# A nanobody against an XRE family transcriptional regulator

The target was an XRE family transcriptional regulator from Eubacteriales, possibly a single domain of it.

Target sequence: MGLEQRFGDRLKAIRLEHRMSQEDFARLLGTSKQVISRYETNQRTPKITVANRYAEILNVPISGLLGESCQPRKMEAAFDDFTCAIQSEIRGLTVENRQKLLEMARIFKLAQEQQKNTKE

Starting nanobody, numbered sequentially rather than by an antibody scheme: QVQLVEYGGGSVQAGGYLRLSCVASGSISSFNMMGWYRQAPGKERELVASIYKGGTIFYADSVKGRFTISRDNAKNTVYLQMNSLKPEDTAVYYCAALIFDYPIPTYWGQGTQVTVSS

The two are predicted to dock like this:
Amino acid sequence: MGLEQRFGDRLKAIRLEHRMSQEDFARLLGTSKQVISRYETNQRTPKITVANRYAEILNVPISGLLGESCQPRKMEAAFDDFTCAIQSEIRGLTVENRQKLLEMARIFKLAQEQQKNTKE
Amino acid sequence: QVQLVEYGGGSVQAGGYLRLSCVASGSISSFNMMGWYRQAPGKERELVASIYKGGTIFYADSVKGRFTISRDNAKNTVYLQMNSLKPEDTAVYYCAALIFDYPIPTYWGQGTQVTVSS
Repeated sequence: MGLEQRFGDRLKAIRLEHRMSQEDFARLLGTSKQVISRYETNQRTPKITVANRYAEILNVPISGLLGESCQPRKMEAAFDDFTCAIQSEIRGLTVENRQKLLEMARIFKLAQEQQKNTKE
Repeated sequence: QVQLVEYGGGSVQAGGYLRLSCVASGSISSFNMMGWYRQAPGKERELVASIYKGGTIFYADSVKGRFTISRDNAKNTVYLQMNSLKPEDTAVYYCAALIFDYPIPTYWGQGTQVTVSS
């Protein structure tokens, strides 16, 4: 049902978008070229703590790095399902249209605040 | 629409210095990463320095200790102070900005020429 990129594939895509060698990328992430190479060839799966550290350095969401789609936890299913649906739609938008969506969300929030105050 | 405009390029003697700036304009309030790249004739475009939203900074080995990148988030501007310039630093310098999402759009400036004569 769809091809999900693994951690190594996503890590490599980020490195290539930054136009960095494996050696330079390893220096950025505080590891070795050999470790980066093993991750990018999917010869090693990172521990969650390592993946989280890389996501923080690169300023990317960890879910986008681990190769997992949005997967709501059972007790948060309704919120997580909505969040996944929004993220899916946002990924298809241009950067300009994403900004418009953010602006619309702020407008709804302000309107909601005003309606709440009126009913007081 | 996002536009990046570079300023500060020019010609300088070896051992000299230049300061580049890149102003981002458009509908985006923040970038995950901004950076400087350079491309000499016949070579691939290479990363020179980058600064991430969280504060992490990276320098290519060839410029480490000589170049300093900094960012002014209020002005959506990134700077590159280039000291102790060498003829090998001669290239077109490009500002780039990334917003993390997949696919990741990379925004590029038009480039500014830096020429270092011996």

All structures and binding outcomes here are computer predictions, not measurements.

## CDR2 and CDR1 beside the target's helices

The first design carried F58Y, in CDR2, and its predicted binding moved downward from that of the starting nanobody. The binder's Phe58 had rested against Met20, Asp24, Arg27 and Leu28 of the target, whereas the tyrosine variant could not be placed with confidence. Tyrosine adds only a hydroxyl, which may have lacked room or a hydrogen-bonding partner there.

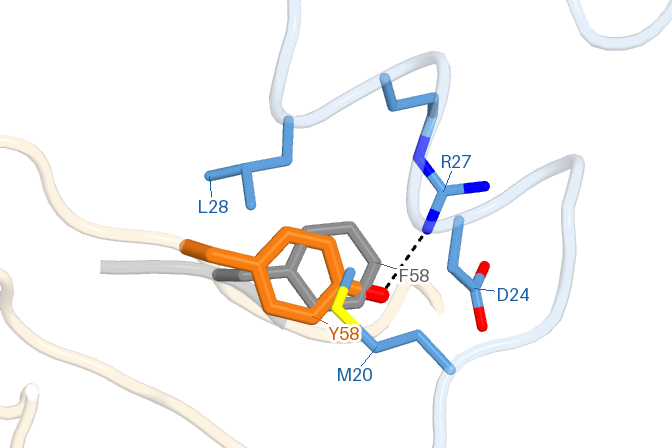
F58Y beside target Met20, Asp24, Arg27 and Leu28, with the old side chain gray, the new one orange and the target's residues blue. The close-ups each come from a single predicted structure, whose polar contacts are dashed; the text counts only contacts that most of the models share.

Within CDR1, the M33Q replacement decreased predicted affinity. The binder's Met33 had only grazed the target's His18, and glutamine lay more fully against it. Closer contact does not explain the loss, though partly burying an amide without a hydrogen bond could carry a cost.

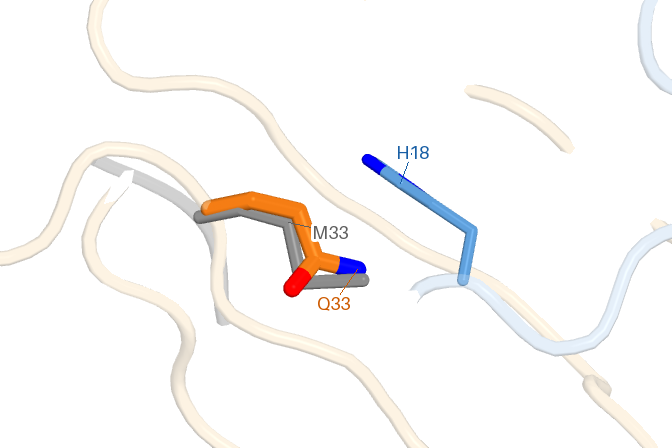
M33Q near target His18, with the old binder laid onto the new pose.

The T106Y variant, altered in CDR3, was predicted to bind far less strongly than the current lead, still the starting nanobody. The binder's Thr106 had formed a hydrogen bond with the target's Glu17, and with tyrosine no reliable pose emerged. The long ring probably could not present its hydroxyl where the short threonine had.

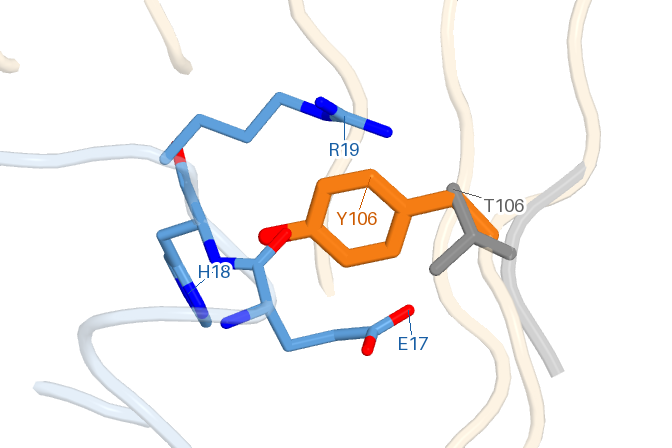
T106Y near target Glu17, His18 and Arg19, with the variant laid onto the earlier design's pose.

In the model, K53R in CDR2 appeared to be neutral. The binder's Lys53 had leaned against the target's Asn59. Arginine kept that contact and added a hydrogen bond, while the binder's Phe100 gained contact with target Ile14. Either long, positive side chain seemed to serve, and lysine was retained.

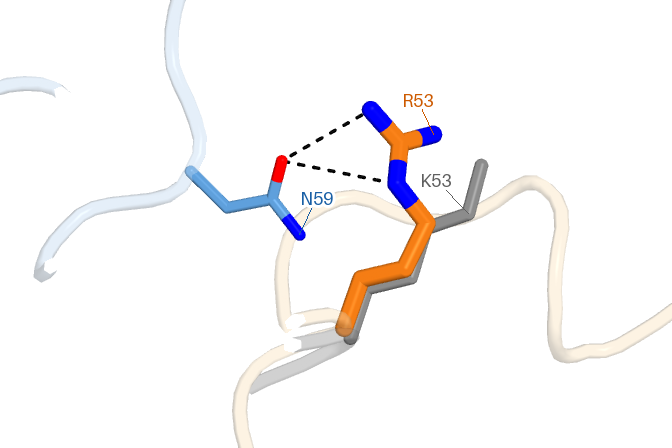
K53R beside target Asn59.

## CDR3 and the surface around Arg27

P105N, in CDR3, enhanced predicted affinity, and this design became the current lead. Neither proline nor asparagine made steady contact with the target, so contacts do not explain the gain. Proline restricts the backbone, and replacing it may have let the loop settle more comfortably.

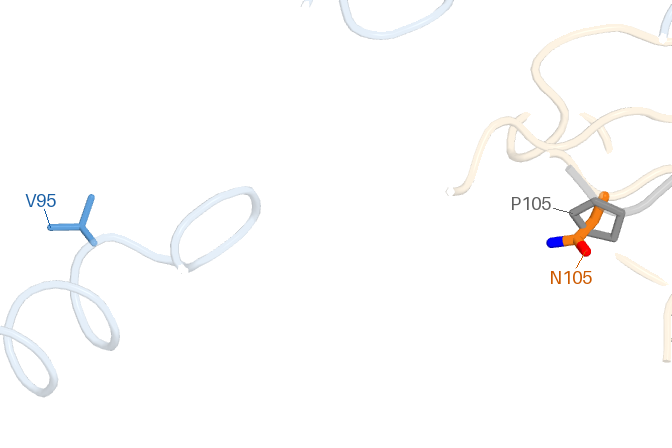
P105N with target Val95.

Introducing Y59R into CDR2 of the new lead gave looser predicted binding. The binder's Tyr59 had used its backbone to form a hydrogen bond with the target's Arg27, but the incoming arginine hardly reached that residue. Repulsion between the positive charges, or a backbone shift after removal of the ring, could have been responsible.

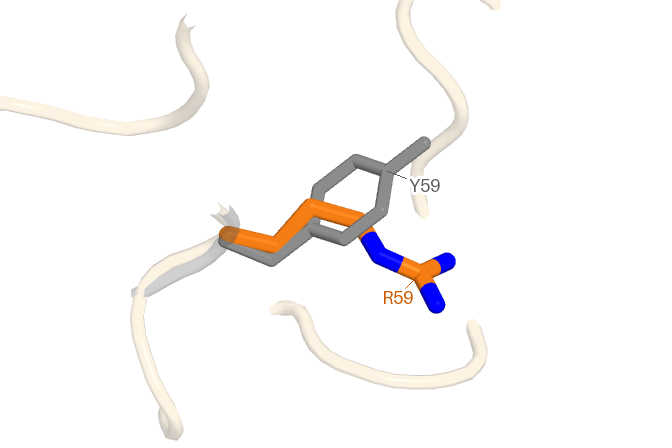
Y59R, with the old binder laid onto the new pose and no target residue close enough to be drawn.

F58Y was then tried with Asn105 in place, and modelled binding fell far below the current lead. Again, phenylalanine's fit against target Met20, Asp24, Arg27 and Leu28 gave way to an uncertain pose. The same direction in both backgrounds suggested that the added hydroxyl itself was poorly tolerated.

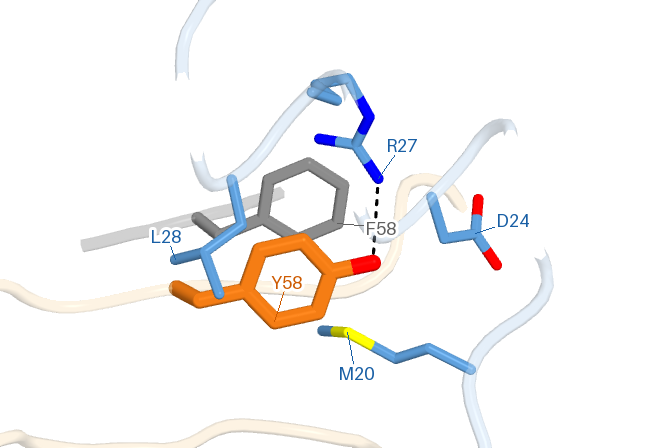
F58Y in the Asn105 background, beside target Met20, Asp24, Arg27 and Leu28.

## Ring positions around Val60 and His18

Within CDR3, F100Y increased predicted affinity and was carried forward. In the preceding lead, the binder's Phe100 had lain against the target's Val60, whereas tyrosine also reached Pro61 and Gly64. The longer side chain apparently covered more of this largely nonpolar patch. The same added hydroxyl had thus fared in opposite ways at binder positions 58 and 100.

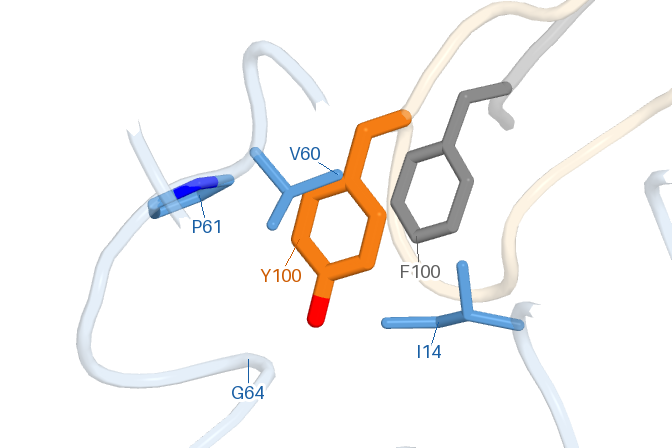
F100Y among target Ile14, Val60, Pro61 and Gly64.

The L98W variant, also in CDR3, was predicted to bind more strongly than the current lead and took its place. The binder's Leu98 had contacted the target's His18, while tryptophan spanned Ile14, His18 and Val60. Its broad indole ring probably filled nonpolar space that leucine had left open.

Elsewhere, the binder's Asn32 gained a hydrogen bond to target Asn59, and its Thr56 met target Ile57, suggesting a small adjustment of the whole interface. The improvement came despite the binder's Arg45 approaching the similarly charged Arg19 of the target.

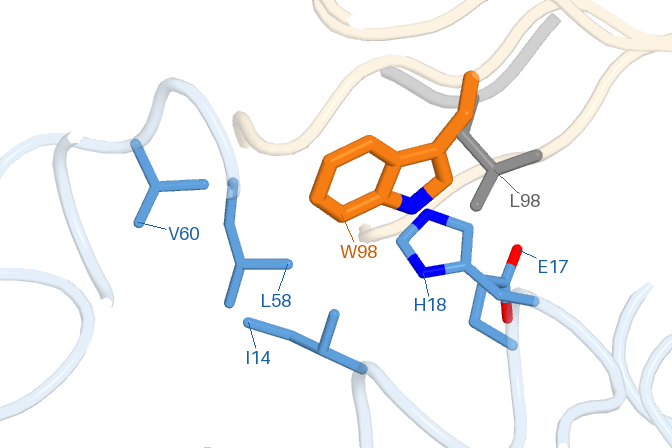
L98W among target Ile14, Glu17, His18, Leu58 and Val60, with the old binder laid onto the new pose.

In the calculations, Y52W in CDR2 appeared to compromise binding severely. The binder's Tyr52 had nestled against target His18, Leu28 and Leu58 and formed a hydrogen bond with His18. Tryptophan touched the same residues but lost that bond, which suggested that covering this surface was insufficient without a well-placed polar group.

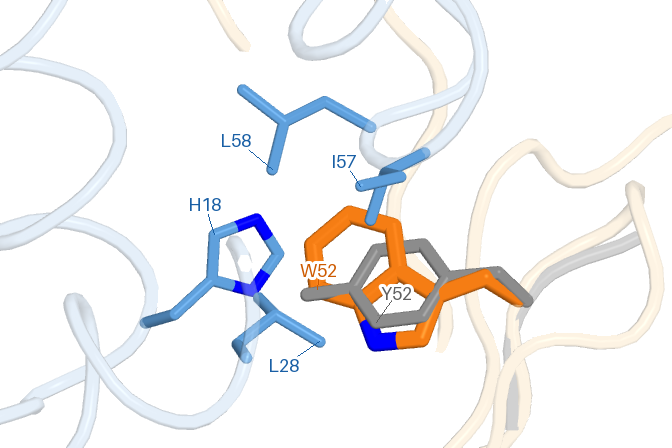
Y52W near target His18, Leu28, Ile57 and Leu58, with the old binder laid onto the new pose.

## Polar contacts at Glu17, Asn59 and His18

I104R, in CDR3, seemed to leave predicted affinity intact. The binder's Ile104 had lain along target Ala13 and Glu17. Arginine gave up Ala13 but formed a salt bridge with Glu17, to which the binder's Trp98 also gained a hydrogen bond. Meanwhile, the binder's Thr106 lost its hydrogen bonds to Glu17, and Tyr100 lost one that it made in the lead to the backbone of target Gly64. Gains and losses may have cancelled, and isoleucine stayed.

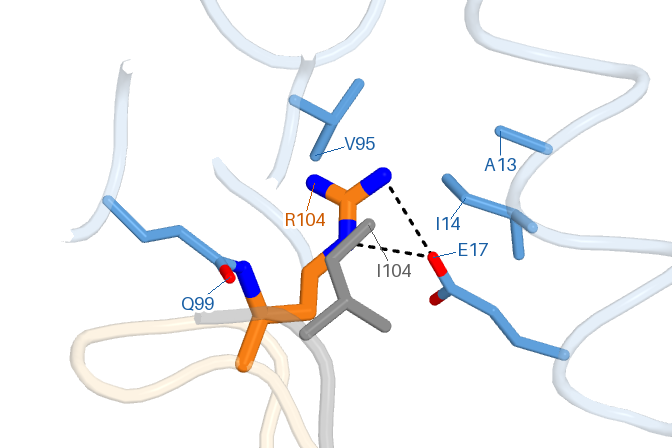
I104R near target Ala13, Ile14 and Glu17, with the old binder laid onto the new pose.

With N32L introduced into CDR1, predicted binding became much looser. The binder's Asn32 had formed hydrogen bonds with the target's Asn59, including its backbone, and the leucine variant yielded no dependable pose. Leucine is similar in size but has no polar side-chain atoms, so loss of the amide was the likely cause.

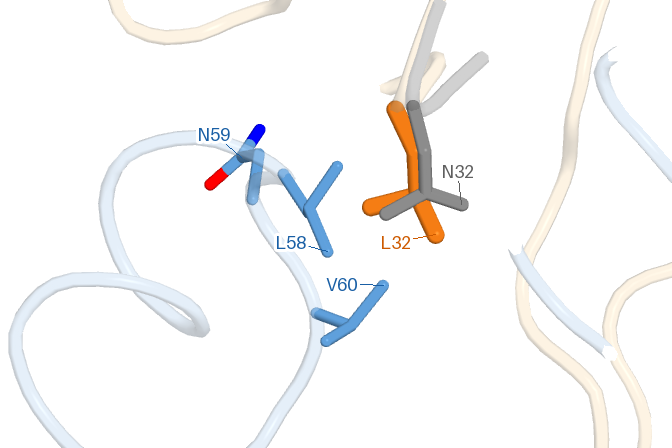
N32L beside target Leu58, Asn59 and Val60.

After Y52M, in CDR2, modelled binding dropped sharply relative to the current lead. Methionine offered neither the ring that had met target His18, Leu28 and Leu58 nor the hydroxyl for bonding to His18, and its pose was unresolved. Together with Y52W, this pointed to a need for tyrosine's particular shape and hydrogen bond.

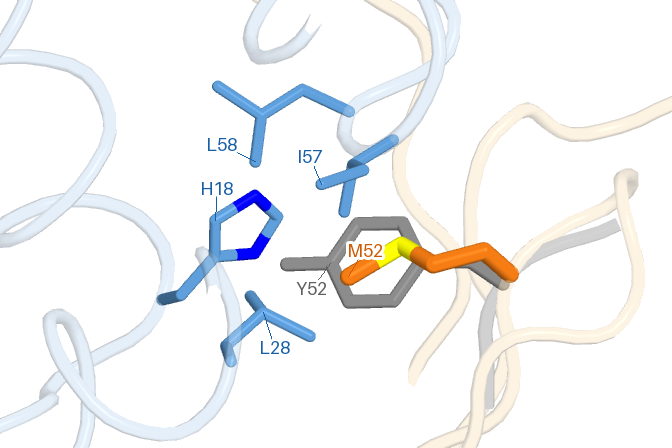
Y52M near target His18, Leu28, Ile57 and Leu58.

## The target's loop from Asn59 to Pro61 and its neighbors

Within CDR3, Y100W did not appreciably alter predicted affinity. Tryptophan preserved tyrosine's contacts with target Val60, Pro61 and Gly64 and added Ile14, but lacked the hydrogen bond to the Gly64 backbone. That bond therefore seemed dispensable when a large ring covered the patch. The lead kept Tyr100.

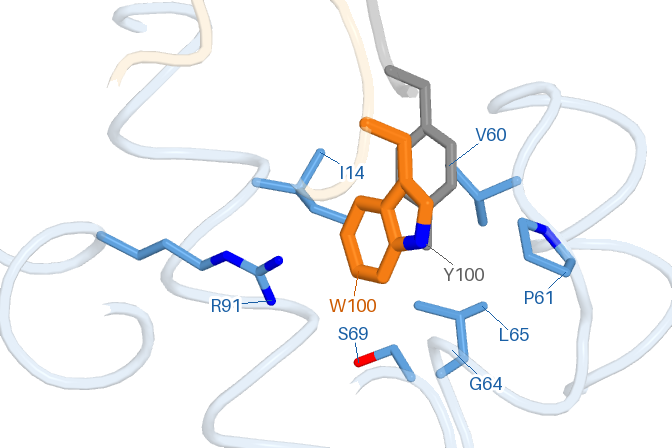
Y100W among target residues including Ile14, Val60, Pro61 and Gly64.

The G54N variant, altered in CDR2, was predicted to bind less strongly than the current lead. The binder's Gly54 had just brushed target Asn59, and asparagine formed a new hydrogen bond to the backbone of target Glu56. However, the binder's Thr56 left target Ile57, and Tyr100 lost its bond to Gly64. A side chain here may have crowded the interface or strained a backbone shape suited to glycine.

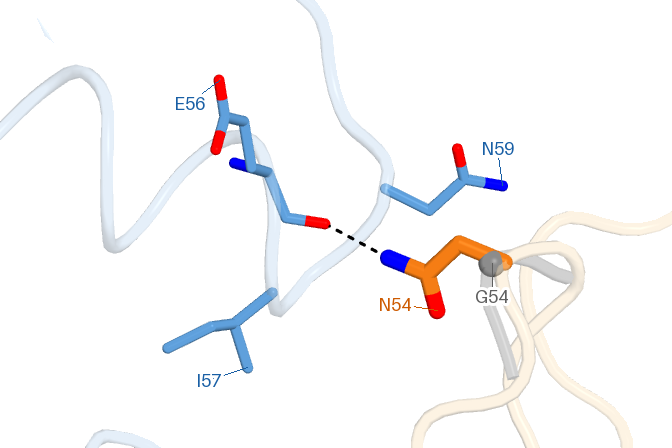
G54N near target Glu56, Ile57 and Asn59, with the old binder laid onto the new pose.

In the model, G54D appeared to weaken binding greatly. Aspartate made only glancing contact with target Glu56, Ile57 and Asn59. The contact between binder Thr56 and target Ile57 disappeared again, as did a hydrogen bond from binder Asn32 to Asn59. Beyond the apparent cost of replacing glycine, a negative charge near Glu56 could explain why aspartate fared worse than asparagine.

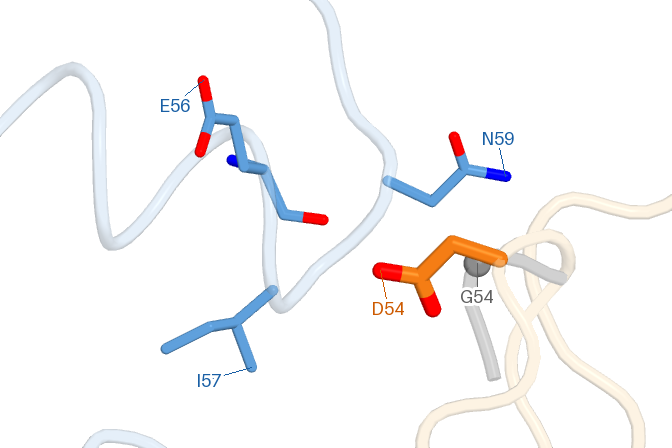
G54D near target Glu56, Ile57 and Asn59.

## The helices bearing Arg27 and Glu17

F58H, in CDR2, diminished predicted affinity. Histidine retained phenylalanine's contacts with target Met20 and Asp24 but lost Arg27 and Leu28, and the backbone of binder Tyr59 no longer bonded to Arg27. Relief of the like-charge approaches of binder Arg45 to target Arg19, and binder Lys64 to Arg27, did not compensate. As with tyrosine, a more polar ring seemed ill suited to this site.

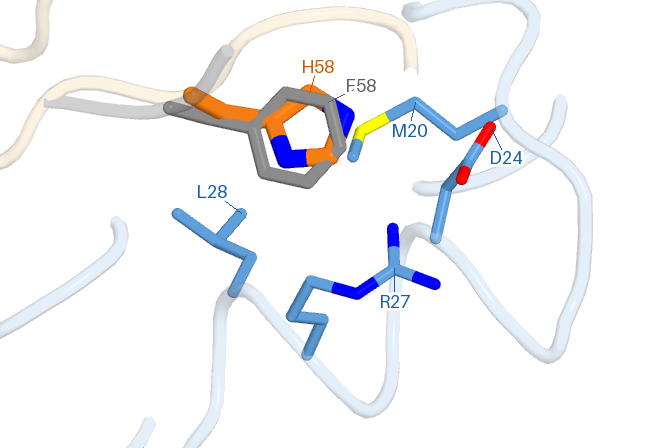
F58H beside target Met20, Asp24, Arg27 and Leu28.

Introducing T106A into CDR3 gave far looser predicted binding. The binder's Thr106 had held target Glu17 through both side-chain and backbone hydrogen bonds, whereas alanine scarcely touched it. The binder's Trp98 gained a bond to Glu17 but withdrew from target Ile14 and Val60, and Tyr100 lost its bond to Gly64. Given the tyrosine result as well, a compact hydroxyl side chain probably helped position CDR3. I104R had tolerated the loss of Thr106's bonds, but it had supplied a salt bridge instead.

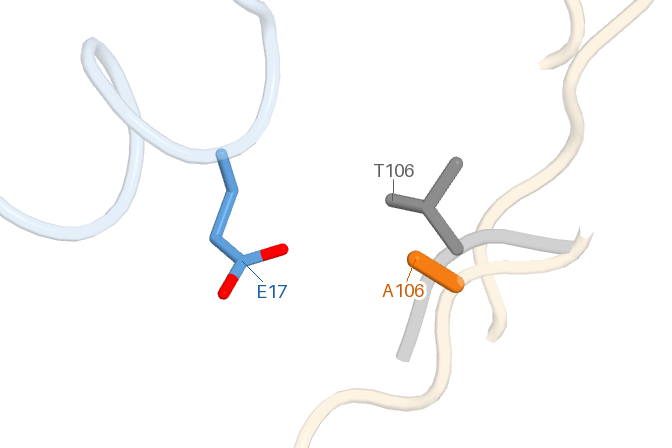
T106A beside target Glu17, with the old binder laid onto the new pose.

## What the target wants from a binder

The best design combined P105N, F100Y and L98W, all in CDR3. It was predicted to bind far better than the starting nanobody, with a confidently modelled interface.

Final sequence: QVQLVEYGGGSVQAGGYLRLSCVASGSISSFNMMGWYRQAPGKERELVASIYKGGTIFYADSVKGRFTISRDNAKNTVYLQMNSLKPEDTAVYYCAAWIYDYPINTYWGQGTQVTVSS

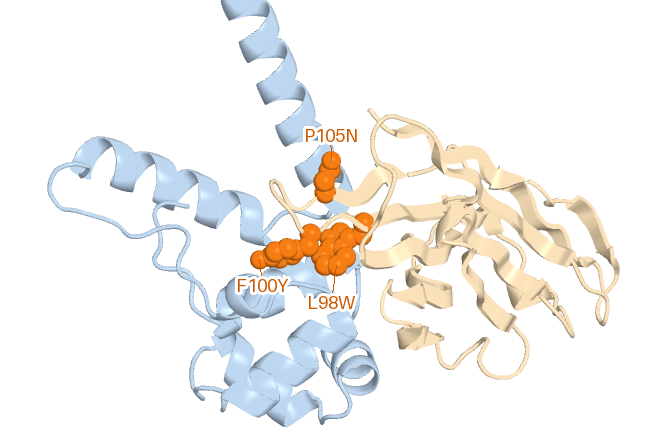
The whole final complex, with the target pale blue, the binder pale orange and the side chains that differ from the start shown as orange spheres.

The predictions favored large aromatic side chains over the target's Ile14, His18, Val60 and Pro61: tryptophan at binder position 98, and tyrosine or tryptophan at 100. They also favored asparagine over proline at 105, apparently for an indirect reason.

Other binder positions appeared to need closely matched chemistry: Tyr52 bonding to target His18, Phe58 against Met20 and Leu28, Asn32 bonding to Asn59, and Thr106 bonding to Glu17. Met33, Gly54 and Tyr59 were also best left alone, while 53 and 104 accepted arginine without benefit. Framework contacts, including binder Tyr37 with target His18 and binder Asp61 with Arg27, were present but untested.

The predictions argued against more polar rings at binder position 58, a positive charge at 59, a side chain at 54 (especially an acidic one), and the removal of well-placed polar groups at 32, 52 and 106. A new hydrogen bond or salt bridge did not by itself improve predicted binding, whereas wider aromatic coverage from CDR3 did when the surrounding contacts held.